# Shaping a minibinder against a bacterial toxin

Target, a bacterial toxin: MYKLSHLAVEDFTAIYEYTLLNFGVIQADKYTEHLESTLQLLSTSPLIGYECLEIASGIRRHDHQHHAIFYRKREQDILVIRILHQQMNHIKHFFEL

Starting binder, 88 residues: NEFEEERNRRKMLRLVFFVLFRFLVLGLDPKEAVKQLNEIKERFKGYKFAKYNFKYVDQGIKFVKEGNEEQAKIVARKALEEKFGVEN

The predicted pose of the binder on its target:
């Protein structure tokens, strides 16, 4: 099981909007479905992401196509903190509201 | 089973978000958006979660019919937050 921060929900929404407007409905649906499948995979195998010490202690990163998924492993689940484009300055954008 | 129930609950909520978001962003015809929202209800009516979660479908239909884009956007966001289980 996985949960998203408010900012990760906003990140997901922005990914869908960008993909929808630039690549159309079929690609937007496909990309976000694959992204969700990756989130489910991380919830069952949380250690496949690597520790991302440049962001903070306890934050792990897993790359899905064009995005980096930043999450914390918790006792019973994972918390997805941010989903940022791979070319972004992740330190700058990770902490933005 | 509970796994299939939860998987379909998340799928239903994703579809509500997608229909409402396309209505808001692409200007999907309101009658078509309402049609798709009613199709969601028909598809998922047999599940236990329908009793609680169809409020998002009903609210979406209401606000699409009213042309209330601000409230439709709020419903879309709430459906997505319910799907993902949001934390701060």
């Amino acid at each position: 099981m996985y949960k998203l921060s408010h900012l990760a929900v906003e990140d997901f929404t922005a990914i869908y909007e960008y993909t929808l407007l630039n690549f159309g409905v079929i690609q937007a649906d496909k990309y976000t479905e694959h992204l969700e499948s990756t989130l489910q995979l991380l919830s069952t195998s949380p250690l496949i992401g690597y520790e991302c010490l440049e962001i903070a202690s306890g934050i792990r990163r897993h790359d899905h196509q064009h995005h980096a998924i930043f999450y914390r492993k918790r006792e019973q689940d994972i918390l997805v903190i941010r989903i940022l484009h791979q070319q972004m300055n992740h330190i700058k954008h990770f902490f933005e509201l | 089973n509970e796994f299939e129930e939860e998987r379909n609950r998340r799928k239903m909520l994703r579809l509500v978000f997608f229909v409402l978001f396309r209505f808001l962003v692409l200007g999907l015809d309101p009658k078509e958006a309402v049609k798709q929202l009613n199709e969601i209800k028909e598809r998922f009516k047999g599940y236990k979660f329908a009793k609680y979660n169809f409020k998002y479908v009903d609210q979406g239909i209401k606000f699409v019919k009213e042309g209330n884009e601000e409230q439709a956007k709020i419903v879309a966001r709430k459906a997505l937050e319910e799907k993902f289980g949001v934390e701060n």

The site spans a helical surface of the toxin, from His6 to Glu36, and the neighbouring strand at Tyr2 to Leu4. The binder meets it with helix 1, helix 4 and a C-terminal loop. All structures and outcomes here are computed, with no binding measured. Each variant is made from and compared with the baseline, the best design so far.

## The terminal loop and helix 1

Problem: Binder Glu87 forms salt bridges with target Lys3 and Arg74, and backbone hydrogen bonds with target Leu4 and His6. What does E87F do?

Solution: It is expected to reduce affinity. The ring rests against target Arg74, but the salt bridges and backbone bonds disappear, suggesting that nonpolar contact cannot replace this polar anchor.

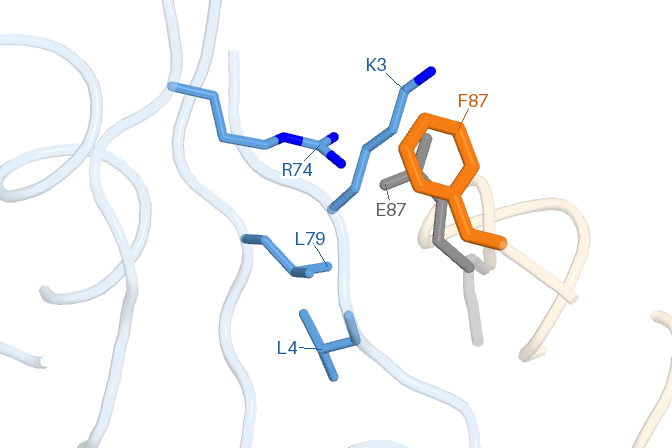
E87F beside target Lys3, Leu4, Arg74 and Leu79, with the old side chain gray, the new one orange and target residues blue. Dashes in these pictures mark polar contacts in a single prediction; the text counts only contacts that most of the models share.

Problem: In helix 1, binder Phe17 lies against target Thr13 and Tyr16. How does F17M fare?

Solution: The result is a predicted loss. Methionine keeps only the Tyr16 contact, and binder Arg22 and Asn88 lose hydrogen bonds to the target. A flexible chain probably covers this patch less well than a flat ring.

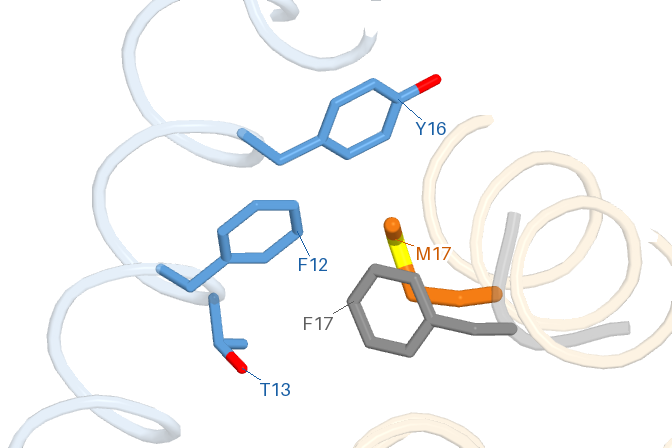
F17M with target Phe12, Thr13 and Tyr16.

Problem: The binder's last residue, Asn88, hydrogen-bonds to target His6. What follows from N88I?

Solution: Predicted affinity falls. Isoleucine finds no stable partner, and binder Glu87 loses its backbone bond to His6 while reaching target Leu79. A polar side chain may help secure the chain's end.

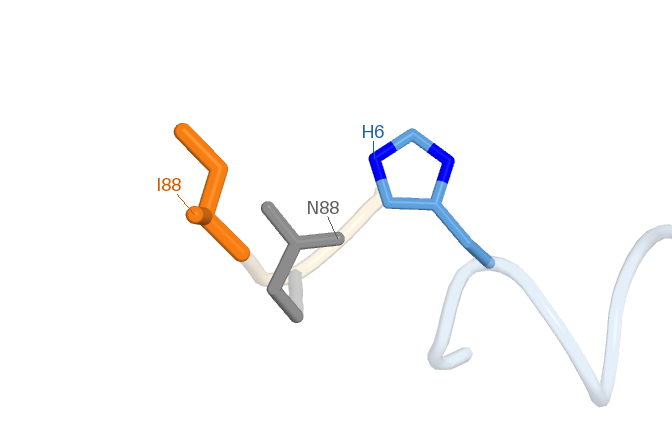
N88I next to target His6.

Problem: Binder Leu26 touches target Leu20, while binder Glu87 holds target Lys3, Leu4, His6 and Arg74. What happens with L26F/E87F?

Solution: The pair is expected to reduce affinity. Phe26 adds contact with target Val25. Phe87 keeps the backbone bond to target Leu4 and meets target Leu79, but forms no salt bridge. Since E87F alone also gives a predicted loss, it is the likelier cause.

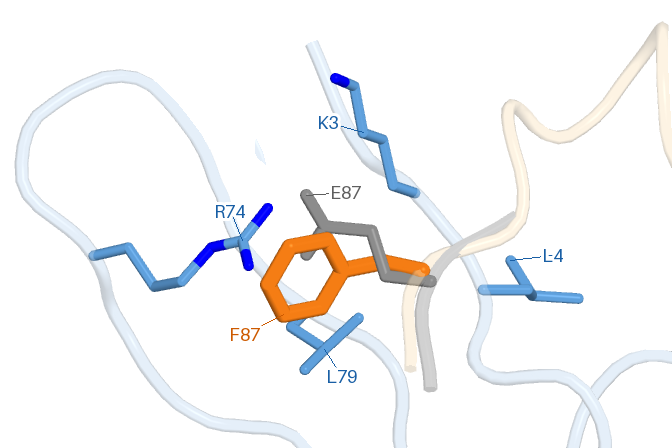
E87F, from L26F/E87F, with target Lys3, Leu4, Arg74 and Leu79.

Problem: Binder Phe18 sits against target Tyr16 and Asp29. How does F18R compare?

Solution: This is a predicted gain, and F18R enters the baseline. Arginine retains those contacts and forms salt bridges with target Asp29 and Glu33, although binder Arg14 gives up its own bridge to Glu33. A long, positive side chain seems suited to lying along the tyrosine while reaching the acids.

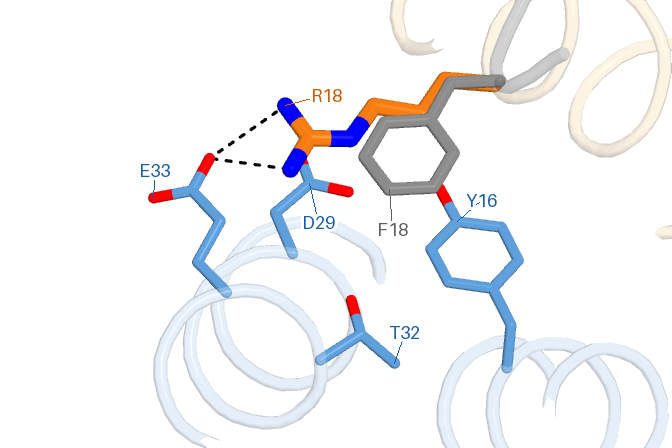
F18R among target Tyr16, Asp29, Thr32 and Glu33.

Problem: Binder Leu26 contacts target Leu20, and binder Val86 leans on target His6. What does L26I/V86S do?

Solution: It is expected to enhance affinity, and both replacements are carried forward. Ile26 still touches Leu20, Ser86 hydrogen-bonds to His6, and binder Glu87 gains a salt bridge to target Lys3. The polar contacts offer a plausible reason, but neither replacement is tested alone.

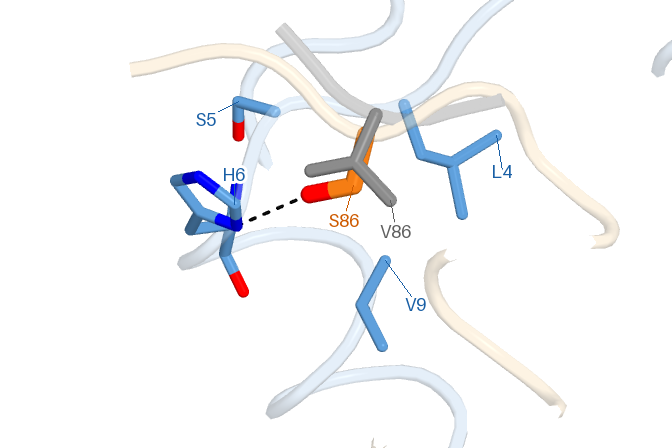
V86S with target Leu4, Ser5, His6 and Val9.

Problem: In this baseline, binder Glu87 pairs with target Lys3 and Arg74, touches Leu79 and bonds to the target backbone at Leu4 and His6. How does E87F fare here?

Solution: It brings a predicted loss. Phenylalanine only grazes target His6, and binder Ser86 loses its hydrogen bond there. The glutamate appears to position its neighbour as well as itself.

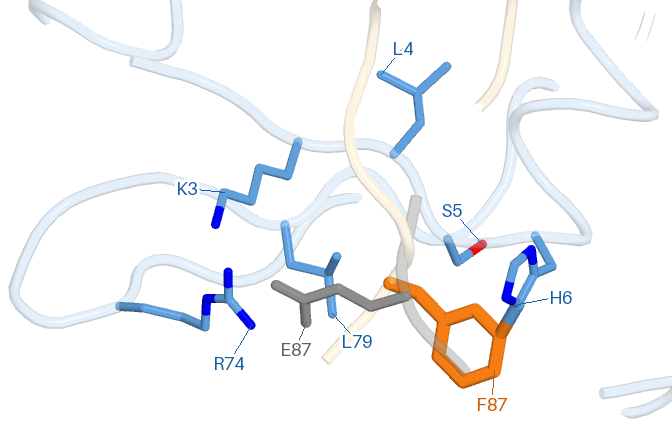
E87F with target Lys3, Leu4, Ser5, His6, Arg74 and Leu79.

Problem: Binder Arg18 engages target Tyr16, Asp29 and Glu33, and binder Glu87 bridges target Lys3 and Arg74. What comes of R18K/E87D, which preserves the charges?

Solution: The predicted loss is large. Lys18 retains only the bridge to target Asp29, and Asp87 only that to target Arg74; binder Ser86 also lets go of target His6. Reach and shape probably matter alongside charge, though this variant cannot divide the effect between the replacements.

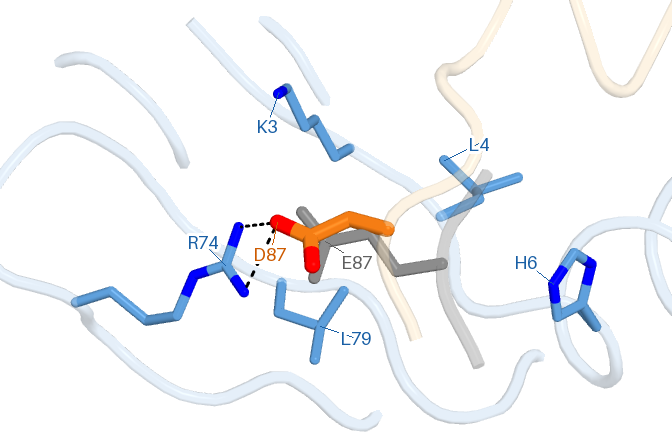
E87D, from R18K/E87D, with target Lys3, Leu4, His6, Arg74 and Leu79.

Problem: Binder Asn88 now rests against target His6 as well as hydrogen-bonding to it. What is the effect of N88V?

Solution: Affinity is expected to drop. Valine hardly reaches His6, and binder Phe84 parts from target Val9, although binder Ser86 gains a bond to the backbone of target Leu4. As with isoleucine, the missing amide is a likely cause.

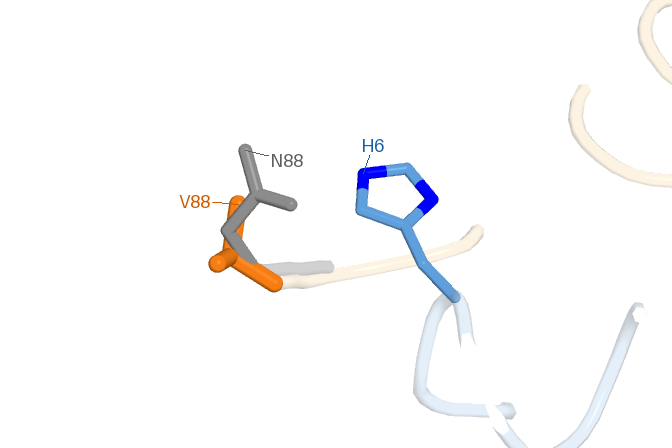
N88V beside target His6.

Problem: Binder Glu87 links target Lys3 and Arg74 while its backbone pairs with target Leu4 and His6. What does E87D do alone?

Solution: It is expected to reduce affinity. Aspartate holds target Arg74 and Leu4 but loses Lys3, His6 and Leu79, presumably because it is a carbon shorter. The larger predicted loss with R18K/E87D suggests that lysine carries a cost of its own.

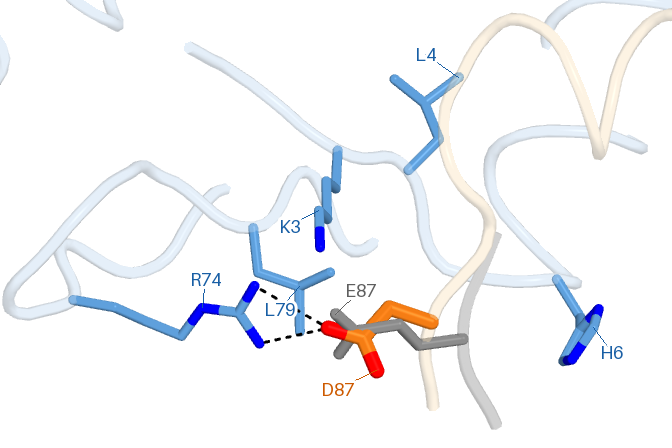
E87D with target Lys3, Leu4, His6, Arg74 and Leu79.

## Along helix 1 and the base of the loop

Problem: Binder Phe21 spreads over target Thr13, Tyr16 and Glu17. How does F21V compare?

Solution: The variant shows a predicted gain and becomes the baseline. Valine touches only Tyr16, and binder Glu87 now lies near the like-charged target Asp77. The contacts do not explain the gain; perhaps the ring crowds this spot.

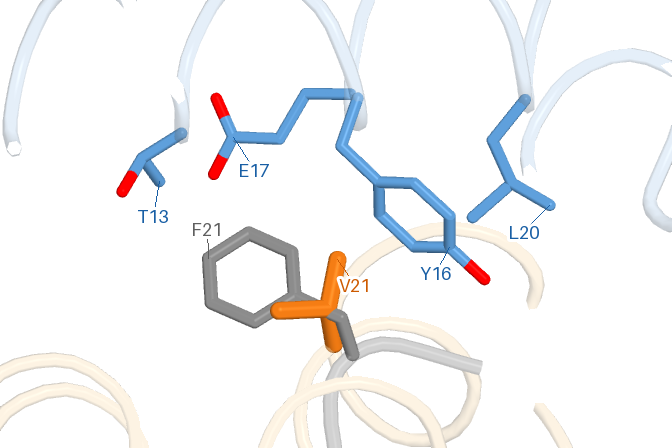
F21V facing target Thr13, Tyr16, Glu17 and Leu20.

Problem: Binder Gly85 only brushes target Lys3 and Leu4. What does G85D change?

Solution: Predicted affinity is about the same, so glycine stays. Aspartate settles against Lys3 without a salt bridge, while binder Arg77 loses its hold on target Glu10. These shifts may offset each other.

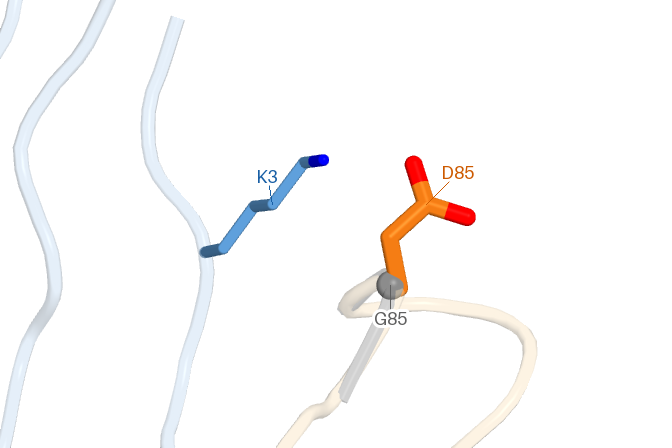
G85D next to target Lys3.

Problem: Binder Arg14 forms a salt bridge with target Glu36, and binder Ser86 hydrogen-bonds to target His6. What follows from R14E/S86T?

Solution: Little change in affinity is predicted, and neither replacement is kept. Glu14 sits near the like charges of target Glu33 and Glu36, and Thr86 trades hydrogen bonding for packing with target His6 and Val9. New hydrogen bonds from binder Arg77 and Glu81 to target His6 may compensate.

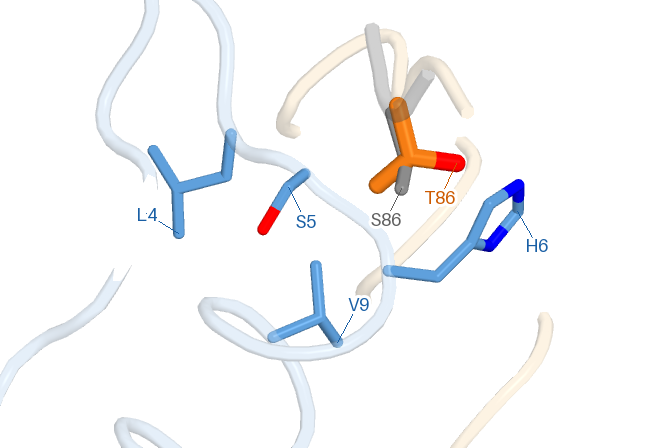
S86T with target Leu4, Ser5, His6 and Val9.

## Helix 4 and its neighbours

Problem: Binder Lys83 also forms a salt bridge with target Glu36. How does K83V fare?

Solution: A loss is predicted. Valine scarcely meets Glu36, and no other contact changes, which points to the missing charge pair.

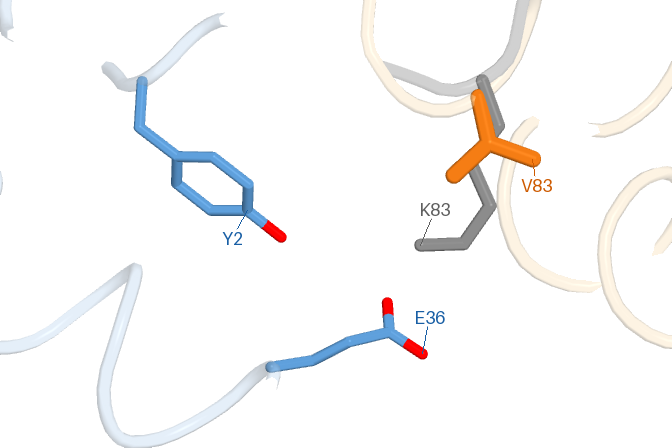
K83V with target Tyr2 and Glu36.

Problem: Binder Phe17 covers target Thr13 and Tyr16, and binder Arg77 pairs with target Glu10. What does F17S/R77H do?

Solution: It is expected to reduce affinity sharply. Ser17 makes no lasting contact, and His77 touches target Val9 instead of Glu10. Losing aromatic packing and a salt bridge together probably accounts for the size, though their shares are unknown.

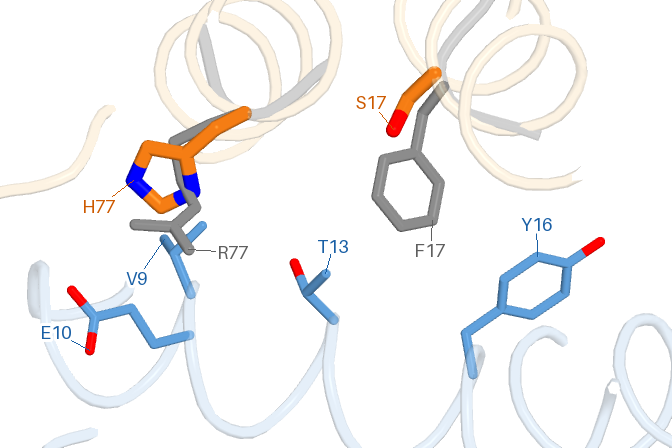
F17S/R77H with target Val9, Glu10, Thr13 and Tyr16.

Problem: Binder Leu80 nestles against target Val9 and Phe12. What happens with L80Y?

Solution: Modelled affinity declines. Tyrosine keeps Phe12 but loses Val9, suggesting that its long, flat side chain fits this nonpolar patch less well than branched leucine.

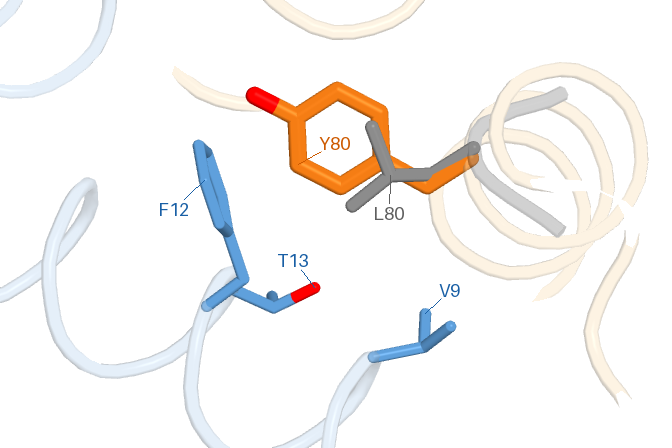
L80Y near target Val9, Phe12 and Thr13.

Problem: Binder Ser86 hydrogen-bonds to the backbone and side chain of target His6. What is the effect of S86H?

Solution: The outcome is a predicted loss. Histidine only skims target Leu4, His6 and Val9. It may be too bulky to sit close, whereas serine bonds here and threonine can still pack.

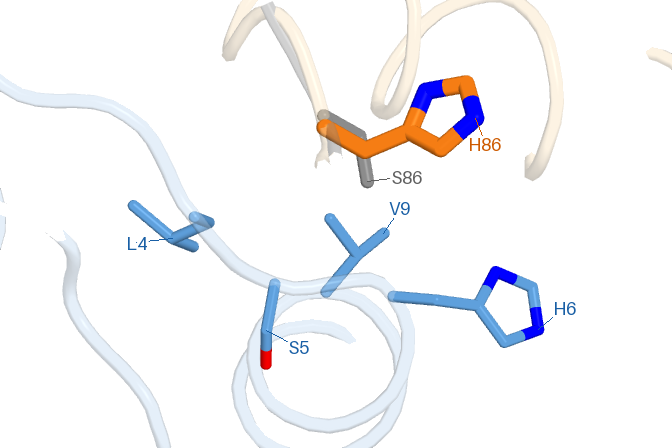
S86H with target Leu4, Ser5, His6 and Val9.

Problem: Binder Arg77 bridges to target Glu10, and binder Leu80 contacts target Val9 and Phe12. How does R77V/L80V compare?

Solution: Together they are expected to reduce affinity. Val77 loses the salt bridge, and Val80 reaches only target Val9. Binder Phe17 picks up target Phe12 and binder Lys73 pairs with target Glu17, apparently too little to make up for the shortened side chains.

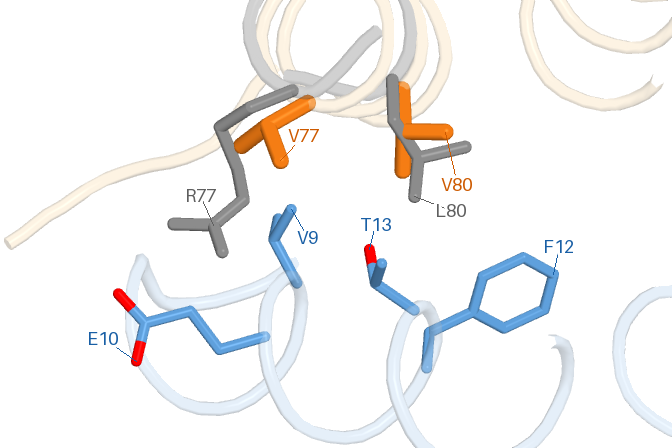
R77V/L80V with target Val9, Glu10, Phe12 and Thr13.

## The whole interface

The best design carries F18R/F21V/L26I/V86S, a large predicted gain over the start.

Its sequence: NEFEEERNRRKMLRLVFRVLVRFLVIGLDPKEAVKQLNEIKERFKGYKFAKYNFKYVDQGIKFVKEGNEEQAKIVARKALEEKFGSEN

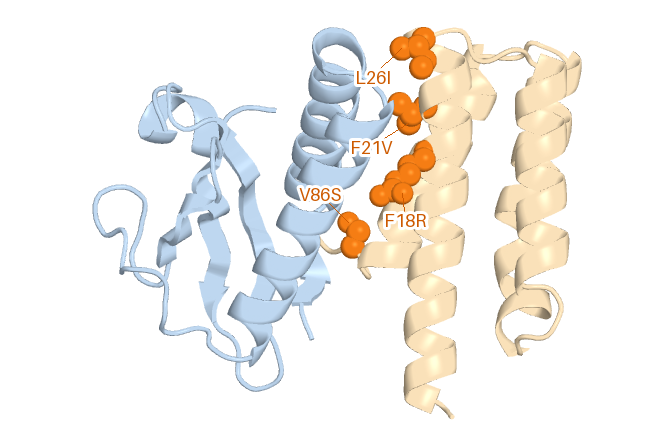
The final complex, with the target pale blue, the binder pale orange and the side chains of F18R/F21V/L26I/V86S as orange spheres.

Along the toxin's acidic helical surface, the predictions favor long, positive side chains: binder Arg18 for target Asp29 and Glu33, and binder Lys83 for target Glu36. Binder Arg77 seems useful opposite target Glu10, though it is only replaced in pairs.

For nonpolar contact, they favor fit over bulk: binder Phe17 against target Thr13 and Tyr16, binder Leu80 against target Val9 and Phe12, and a small valine at binder position 21. Binder Ile26 meets target Leu20, with its own contribution unresolved. Binder Arg22, Val25 and Phe84 also line the interface but are never varied.

In the binder's loop, they favor polar residues: a small Ser86 and Asn88 around target His6, and Glu87 spanning target Lys3 and Arg74. They disfavor shortening or neutralizing that glutamate, hydrophobic residues at binder position 88, histidine at 86, and removing the ring at 17.